Student: The target is a DUF222 domain-containing protein from Tsukamurella: MEEDGGVGEDRPPDGGVVDLLCSMERQRCRTVFEQYRLAVELLRQRVCERVAAGLPQERWQQGVAAEVGLALRMSQHAAARLLARGVELEKNLPHTRTRLREGDLSPEAIPVIVGGLAHL

The starting nanobody, numbered sequentially along the chain, is: QVQLQESGGGLVQAGGSLRLSCAASGSDFYIPQMDWDRQAPGKQRELVATISDSGSTKYADSVKGRFTISRDNAKNTVYLQMNSLKPEDTAVYYCNALVINSRLDASKYWGQGTQVTVSS

Predicted structure:
């Protein structure tokens, strides 16, 4: 069984699948950006709550990496690294943060960029 | 380590206005929240206004509608615009910053304070 369009005319190049792939990758970048942002927001909220409650300083951030890990289905250690990268994006890497948000930077570049800063 | 420098205090007539500034400088840290507190003679220190890095604000009831907190994240500077000042606003005003470093340790830093005196 064959499909014959019958018209024989040139069809415009089909860039639709490539455009969809680009669109899906851009959405993945934005999602990873939001994961960083929300993880750091959770950290901020927990620390602020505990400061207001008068807890000792060493307990302000306690357990936040575990909460993030549970939410994102990753280990507590991986979640702590994700949080640390999120903090770096907020403080030291505003251009990188923007590029990730806009879908202009692969999420896989973030650990590399942040790891490079550890040598400074 | 973060250092906070307040400025803009002084003597003003009731009904007048002042704008306080607090600049954070030092180590490369994330500052999710900055606050203004005040302490009047013979009274306990009280929160006046708070602002997050996303711009979310909260005010003490006694200053709502008269004071506006704002923040320039690029400069790590927080401002307190004080309008319609009353003698009861006379106090030392303290800036403080909640700081999170890349090891996810949270700390709170305080400025030295700036005197605001409102004469009747």
């Amino acid at each position: 069984m064959e499909e014959d369009g019958g018209v024989g005319e040139d069809r415009p190049p089909d860039g639709g699948v490539v455009d969809l792939l680009c669109s899906m990758e851009r959405q993945r970048c934005r999602t990873v950006f939001e994961q960083y942002r929300l993880a750091v927001e959770l950290l901020r909220q927990r620390v602020c709550e505990r400061v207001a409650a008068g807890l000792p300083q060493e307990r302000w951030q306690q357990g936040v990496a575990a909460e993030v890990g549970l939410a994102l289905r990753m280990s507590q250690h991986a979640a702590a690294r994700l949080l640390a990268r999120g903090v770096e994006l907020e403080k030291n890497l505003p251009h990188t943060r923007t590029r990730l948000r806009e879908g202009d930077l692969s999420p896989e570049a973030i650990p590399v960029i942040v790891g490079g800063l550890a040598h400074l | 380590q973060v250092q906070l420098q307040e400025s803009g205090g002084g003597l003003v007539q009731a009904g007048g206005s002042l704008r306080l500034s607090c600049a954070a400088s030092g180590s490369d840290f994330y500052i999710p929240q900055m606050d203004w507190d005040r302490q009047a003679p013979g009274k306990q220190r009280e929160l006046v206004a708070t602002i997050s890095d996303s711009g979310s604000t909260k005010y003490a009831d006694s200053v709502k509608g008269r004071f506006t907190i704002s923040r320039d994240n690029a400069k790590n500077t927080v401002y307190l615009q004080m309008n319609s000042l009353k003698p009861e606003d006379t106090a030392v005003y303290y800036c403080n910053a909640l700081v999170i470093n890349s090891r996810l340790d949270a700390s709170k830093y305080w400025g030295q304070g700036t005197q605001v005196t409102v004469s009747s």

Tutor: Every structure here, and every verdict on whether binding rises, falls or holds, is computed rather than measured.

Student: The first round pairs Q33L in the binder's CDR1 with S107H in CDR3. Q33 rests against target C48, and S107 hydrogen-bonds to target Q57. What happens?

Tutor: Predicted binding is weaker, so the starting design remains the parent. The variant cannot be placed reliably on the target. Histidine may be too bulky to reproduce serine's hydrogen bond, but either substitution could be responsible.

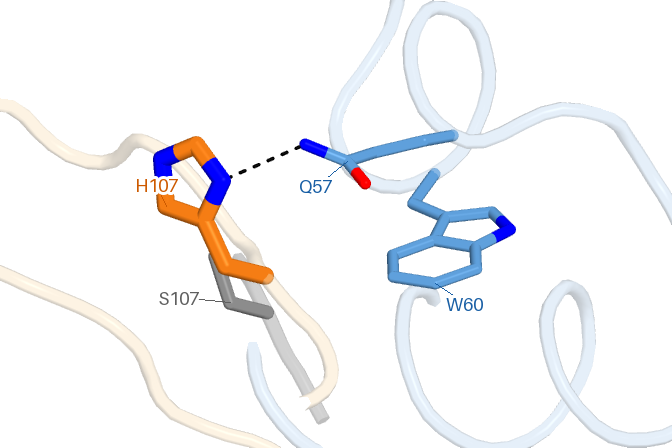
S107H near Q57 and W60, with the old side chain gray, the new one orange and target residues blue. Only one of the repeated predictions is pictured each time, with dashes for its possible hydrogen bonds; the discussion ignores those that don't recur across predictions.

Student: What about A106M? This CDR3 alanine lies against target V47 and W60, and its backbone hydrogen-bonds to Q57.

Tutor: That is a large predicted loss, with no dependable bound structure. Alanine probably fits a tight space, where a longer side chain would push the loop away from its backbone partner.

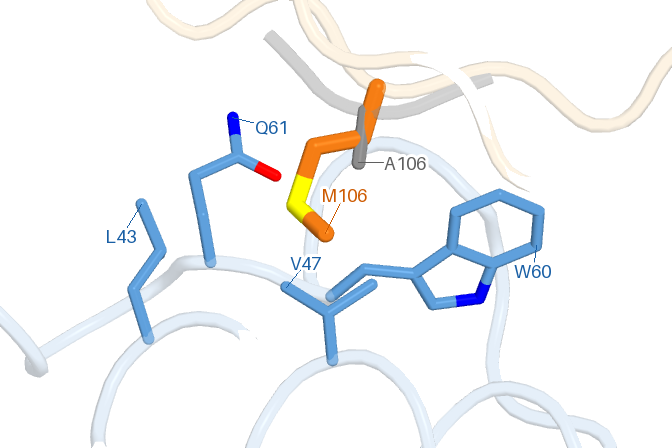
A106M laid onto the parent's pose, with target L43, V47, W60 and Q61.

Student: And I100T, where the CDR3 isoleucine meets target L43?

Tutor: The calculation strongly disfavors it and finds no trustworthy pose. Threonine is branched like isoleucine but smaller and polar, so it likely covers this hydrophobic spot poorly.

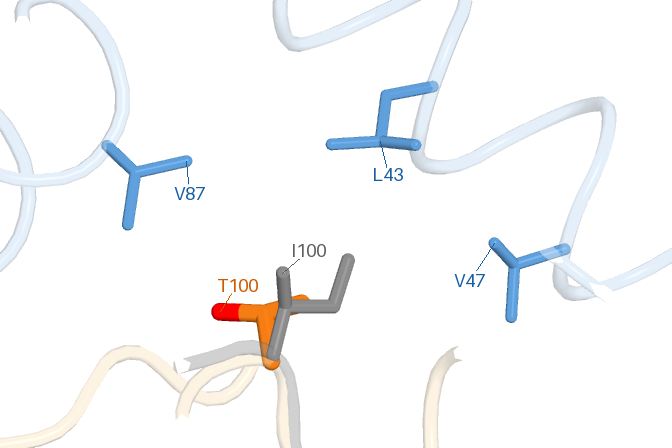
I100T overlaid on the parent's pose, with target L43, V47 and V87.

Student: Next come Q33F, S52D and D105S. Q33 contacts target C48, while S52 in CDR2 grazes R44 and D105 in CDR3 grazes Q61.

Tutor: Predicted binding is much weaker, and the placement is uncertain. Phenylalanine might crowd C48, but the three effects cannot be separated.

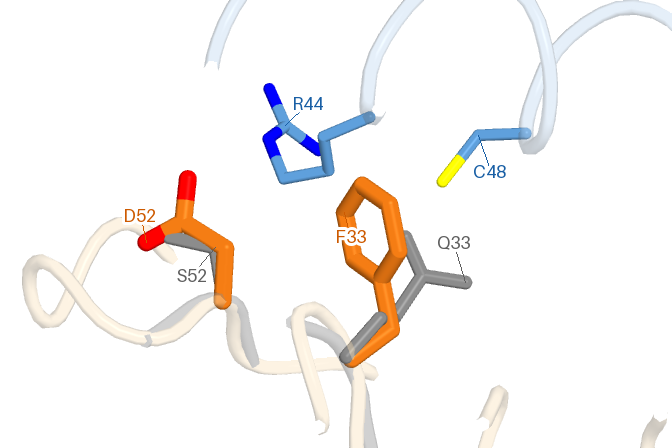
Q33F and S52D laid onto the parent's pose, with target R44 and C48.

Student: Suppose D105R alone reverses the charge at that light contact with target Q61?

Tutor: It gives a predicted gain and becomes the parent. Arginine itself still only brushes Q61, but the backbone of binder A106 gains a hydrogen bond to that glutamine. The benefit may come from how the loop sits.

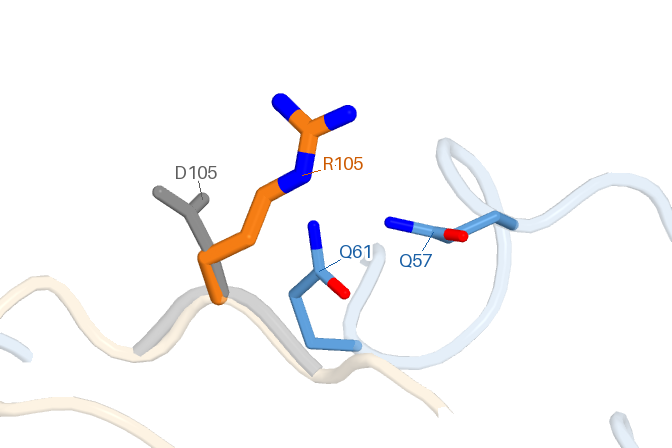
D105R with target Q57 and Q61.

Student: How does S52P fare? In this parent, S52 has no consistent target contact.

Tutor: Predicted binding is about the same, so serine stays. Proline skims target R44, and binder L98 picks up V51, without a clear benefit.

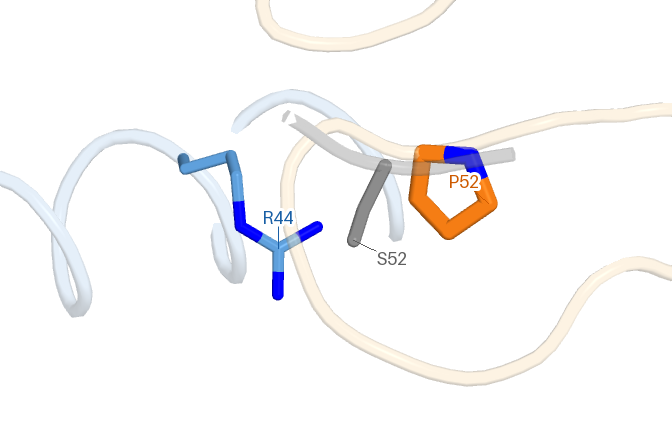
S52P beside target R44.

Student: What if R105I replaces the arginine at the edge of target Q61?

Tutor: The calculation has no real preference, and R105 is kept. Isoleucine touches Q61 just as lightly. Since an uncharged residue serves equally well, the earlier gain may owe more to removing aspartate than to adding positive charge.

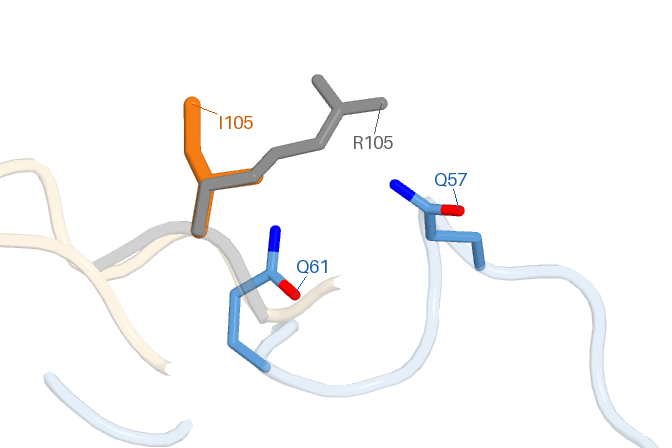
R105I with target Q57 and Q61.

Student: Binder D53, in CDR2, sits near the like charge of target E90. What does D53S do?

Tutor: It leaves predicted binding essentially unchanged and is not adopted. Serine removes the unfavorable pairing but finds no regular partner, which suggests that the repulsion costs little.

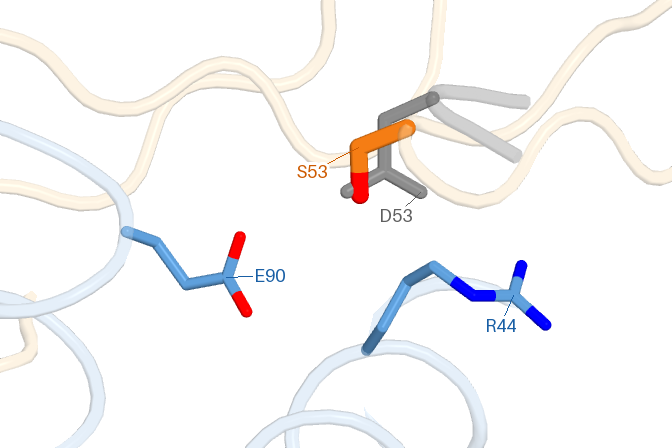
D53S with target R44 and E90.

Student: Now take Y30R, P32I and A106L. In CDR1, Y30 leans on target V40 and E90, and P32 on R44. A106 contacts V47 and W60, with backbone bonds to Q57 and Q61.

Tutor: The predicted loss is large, and no credible pose emerges. Enlarging A106 is a plausible cause, given methionine's result, though the CDR1 substitutions may contribute.

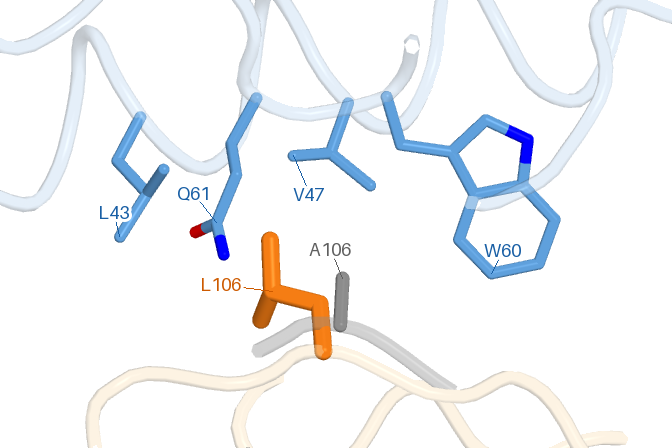
A106L with target L43, V47, W60 and Q61.

Student: What about D28E, Y30F and L104M? D28 in CDR1 forms a salt bridge with target K91, Y30 contacts V40 and E90, and L104 in CDR3 touches L83.

Tutor: Together they are heavily disfavored by the calculation. Without a reliable structure I cannot say which matters most, but substitutions that each look conservative can evidently be costly in combination.

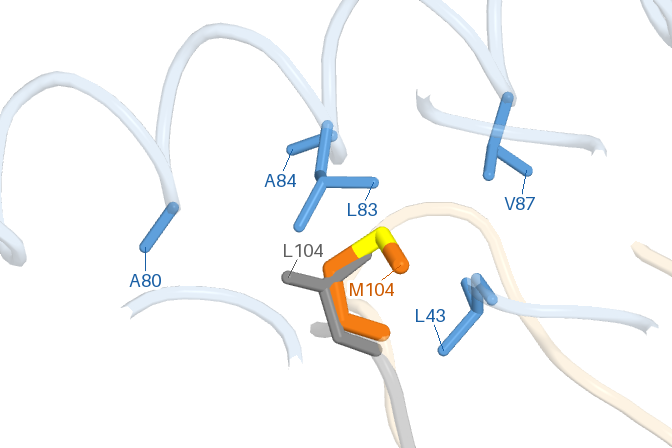
L104M with target L43, A80, L83, A84 and V87.

Student: And P32Q alone, where proline lies against target R44?

Tutor: Predicted binding weakens, and the pose is unresolved. Arginine has a hydrocarbon stem beneath its charged tip, and a nonpolar neighbor may suit that stem better than glutamine does.

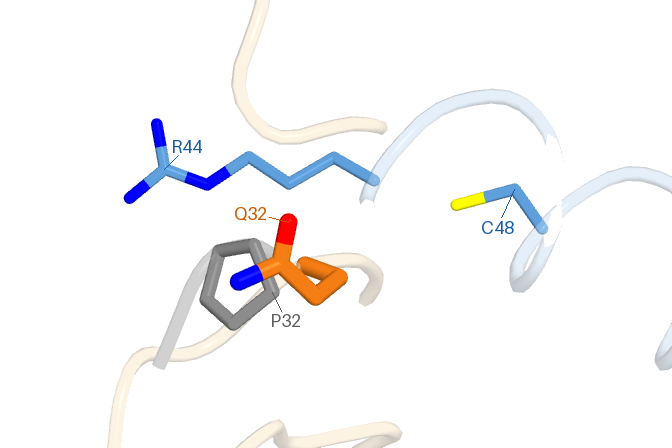
P32Q with target R44 and C48.

Student: S102 in CDR3 lightly touches target A84, V87, E88 and K91. How does S102Y turn out?

Tutor: As a predicted loss, again without a convincing placement. Light contacts need not mean spare room, and the ring may be too large to fit against that helix.

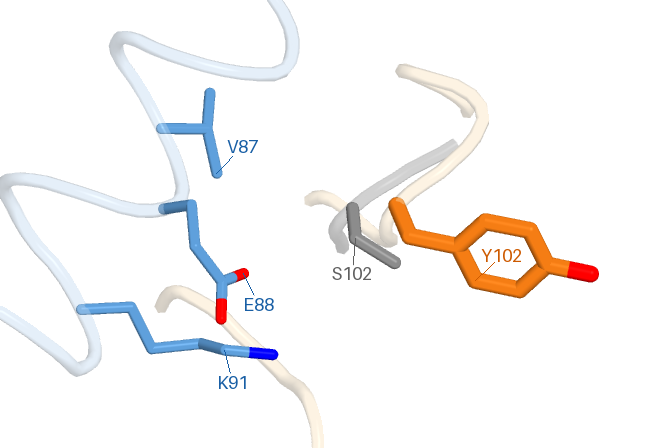
S102Y with target V87, E88 and K91.

Student: The next round combines F29S and P32L in CDR1. F29 only grazes target K91, and P32 rests on R44.

Tutor: Predicted binding is stronger, and both enter the parent. S29 still grazes K91, and L32 keeps the R44 contact. Binder D53 trades its proximity to E90 for a salt bridge with R44, and I100 gains V87, although Y30 loses V40. Leucine fits the idea of a nonpolar partner for R44, but neither substitution can be credited alone.

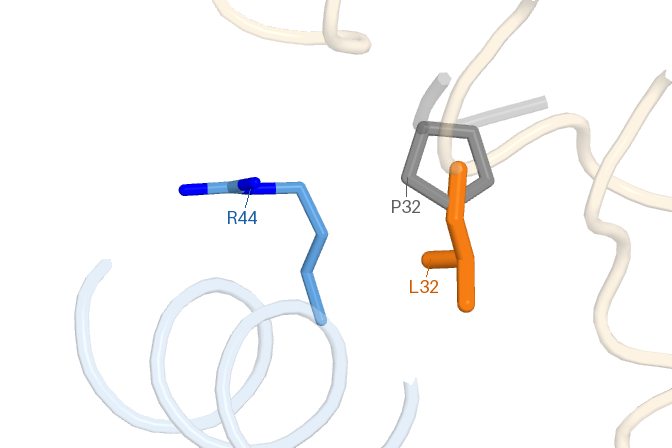
P32L beside target R44.

Student: What of D28N with S52L? D28 has its salt bridge to target K91, and S52 now sits against R44.

Tutor: The pair is disfavored by the calculation. N28 has a backbone hydrogen bond to K91 but no salt bridge, L52 still contacts R44, and binder L104 loses a contact with A84. Giving up the charge pair may hurt, though leucine could share the blame.

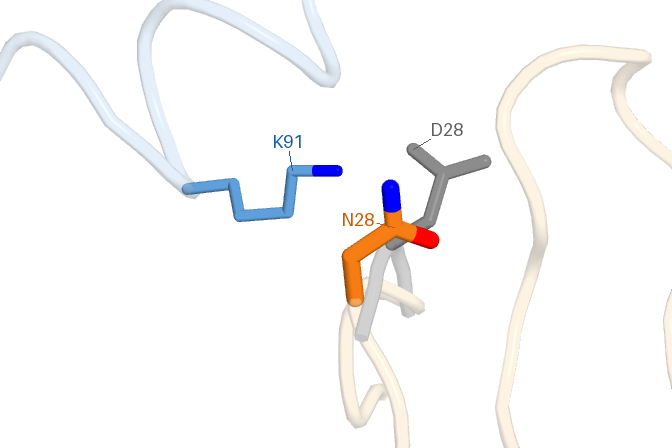
D28N beside target K91.

Student: What does D53S do in this parent, where D53 pairs with target R44 but also lies near E41?

Tutor: Predicted binding holds about level, so D53 stays. Serine just brushes E90, while binder Y30 gains a hydrogen bond to E90 and Q33 gains one to R44. Those bonds, with relief from E41's like charge, may offset the lost salt bridge.

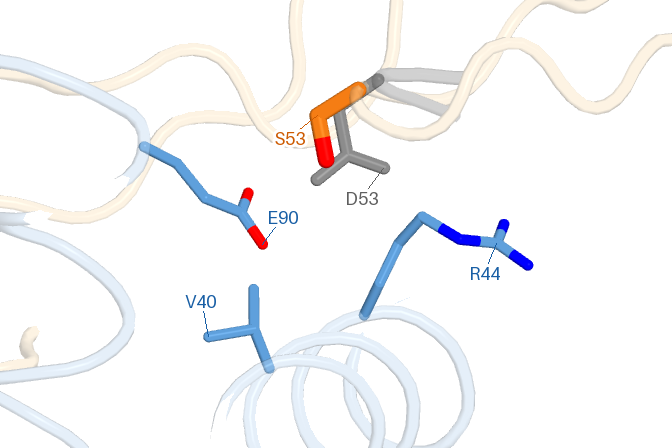
D53S with target V40, R44 and E90.

Student: Suppose D53S comes with Y30L and S54D? D53 is still near target E41 and paired with R44, Y30 lies across V87, E90 and K91, and S54 in CDR2 skims E41.

Tutor: The calculation favors this, and all three are carried forward. L30 keeps tyrosine's partners. S53 only grazes R44, while D54 takes over both the salt bridge and the proximity to E41. Binder Q33 gains contact with C48, and S102 a hydrogen bond to E88. The D28–K91 salt bridge goes, as do the S52–R44 and L104–A84 contacts. Since D53S alone is neutral, the gain probably involves leucine, the relocated charge or both.

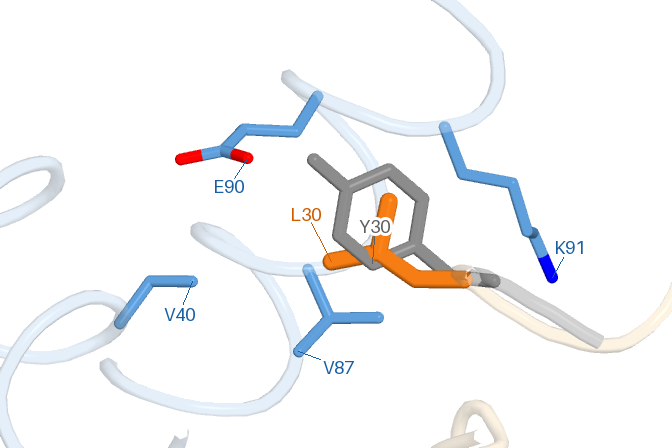
Y30L with target V40, V87, E90 and K91.

Student: Then S27D, S52L and A106F? S27 in CDR1 brushes target K91 and N92, and S52 brushes R44. A106 still contacts V47 and W60 and bonds to Q57 and Q61.

Tutor: Predicted binding is far weaker. D27 remains peripheral, and L52 reaches C48. F106 touches all four of alanine's partners, but the two backbone hydrogen bonds disappear. Binder D28 and L104 gain backbone bonds to N92 and Q61, respectively, while L32 loses R44 and Q33 loses C48. The ring may force the interface to shift, consistent with the other enlargements at 106, though its effect is not isolated.

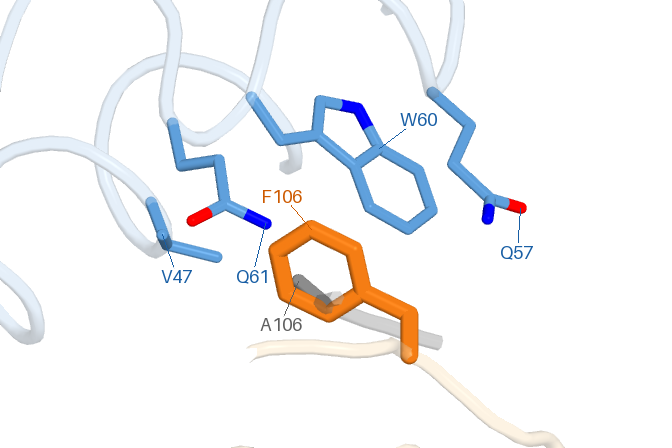
A106F with target V47, Q57, W60 and Q61.

Student: And D28T with L104M? D28 now makes a backbone hydrogen bond to target K91, and L104 sits against A80 and L83.

Tutor: It is a predicted loss, so the parent stands. T28 preserves the backbone bond, while M104 keeps L83 and exchanges A80 for A84 and V87. These contacts do not explain the decline.

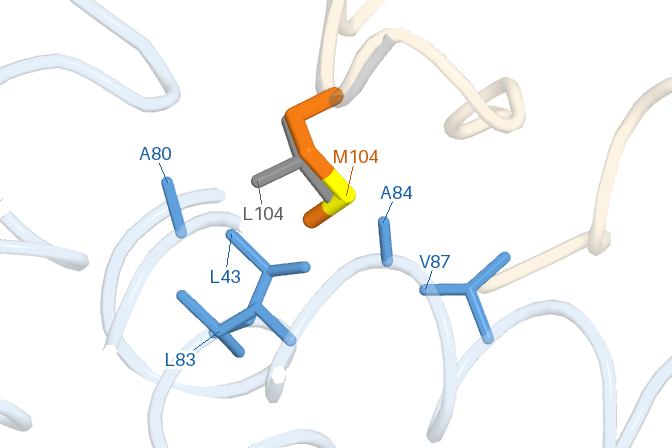
L104M with target L43, A80, L83, A84 and V87.

Student: Which design comes out best overall?

Tutor: The one carrying F29S, Y30L, P32L, D53S, S54D and D105R. Its predicted binding is far stronger than the starting design's, with moderate confidence in the modelled interface.

Its sequence is: QVQLQESGGGLVQAGGSLRLSCAASGSDSLILQMDWDRQAPGKQRELVATISSDGSTKYADSVKGRFTISRDNAKNTVYLQMNSLKPEDTAVYYCNALVINSRLRASKYWGQGTQVTVSS

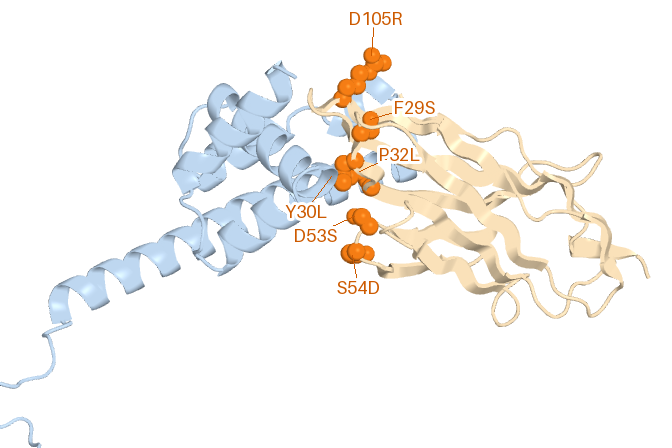
The final complex, with the target pale blue, the binder pale orange and side chains that differ from the start as orange spheres.

Student: So what does this target want from a binder?

Tutor: The predictions favor nonpolar CDR3 side chains against its helices: L98 on target V47, C48, V51 and W60, I100 on L43 and V87, and L104 on A80 and L83. Binder K108 also lies against W60. Small residues appear to suit the close approaches. A106 fits against V47 and W60 with backbone bonds to Q57 and Q61, S107 bonds to Q57, and S102 to E88 and K91.

In CDR1, the favored design has L30 on target V87, E90 and K91, L32 on R44 and V47, Q33 on C48, and D28's backbone bonded to K91. CDR2 supplies D54 to pair with R44, despite nearby E41. At binder position 105, arginine and isoleucine do about equally well, with arginine favored over aspartate.

The calculations argue against bulk at binder positions 106 and 102, threonine at 100 and glutamine at 32. Replacing D28, Q33, L104 or S107 is also disfavored, but that evidence comes only from combined substitutions and is less certain.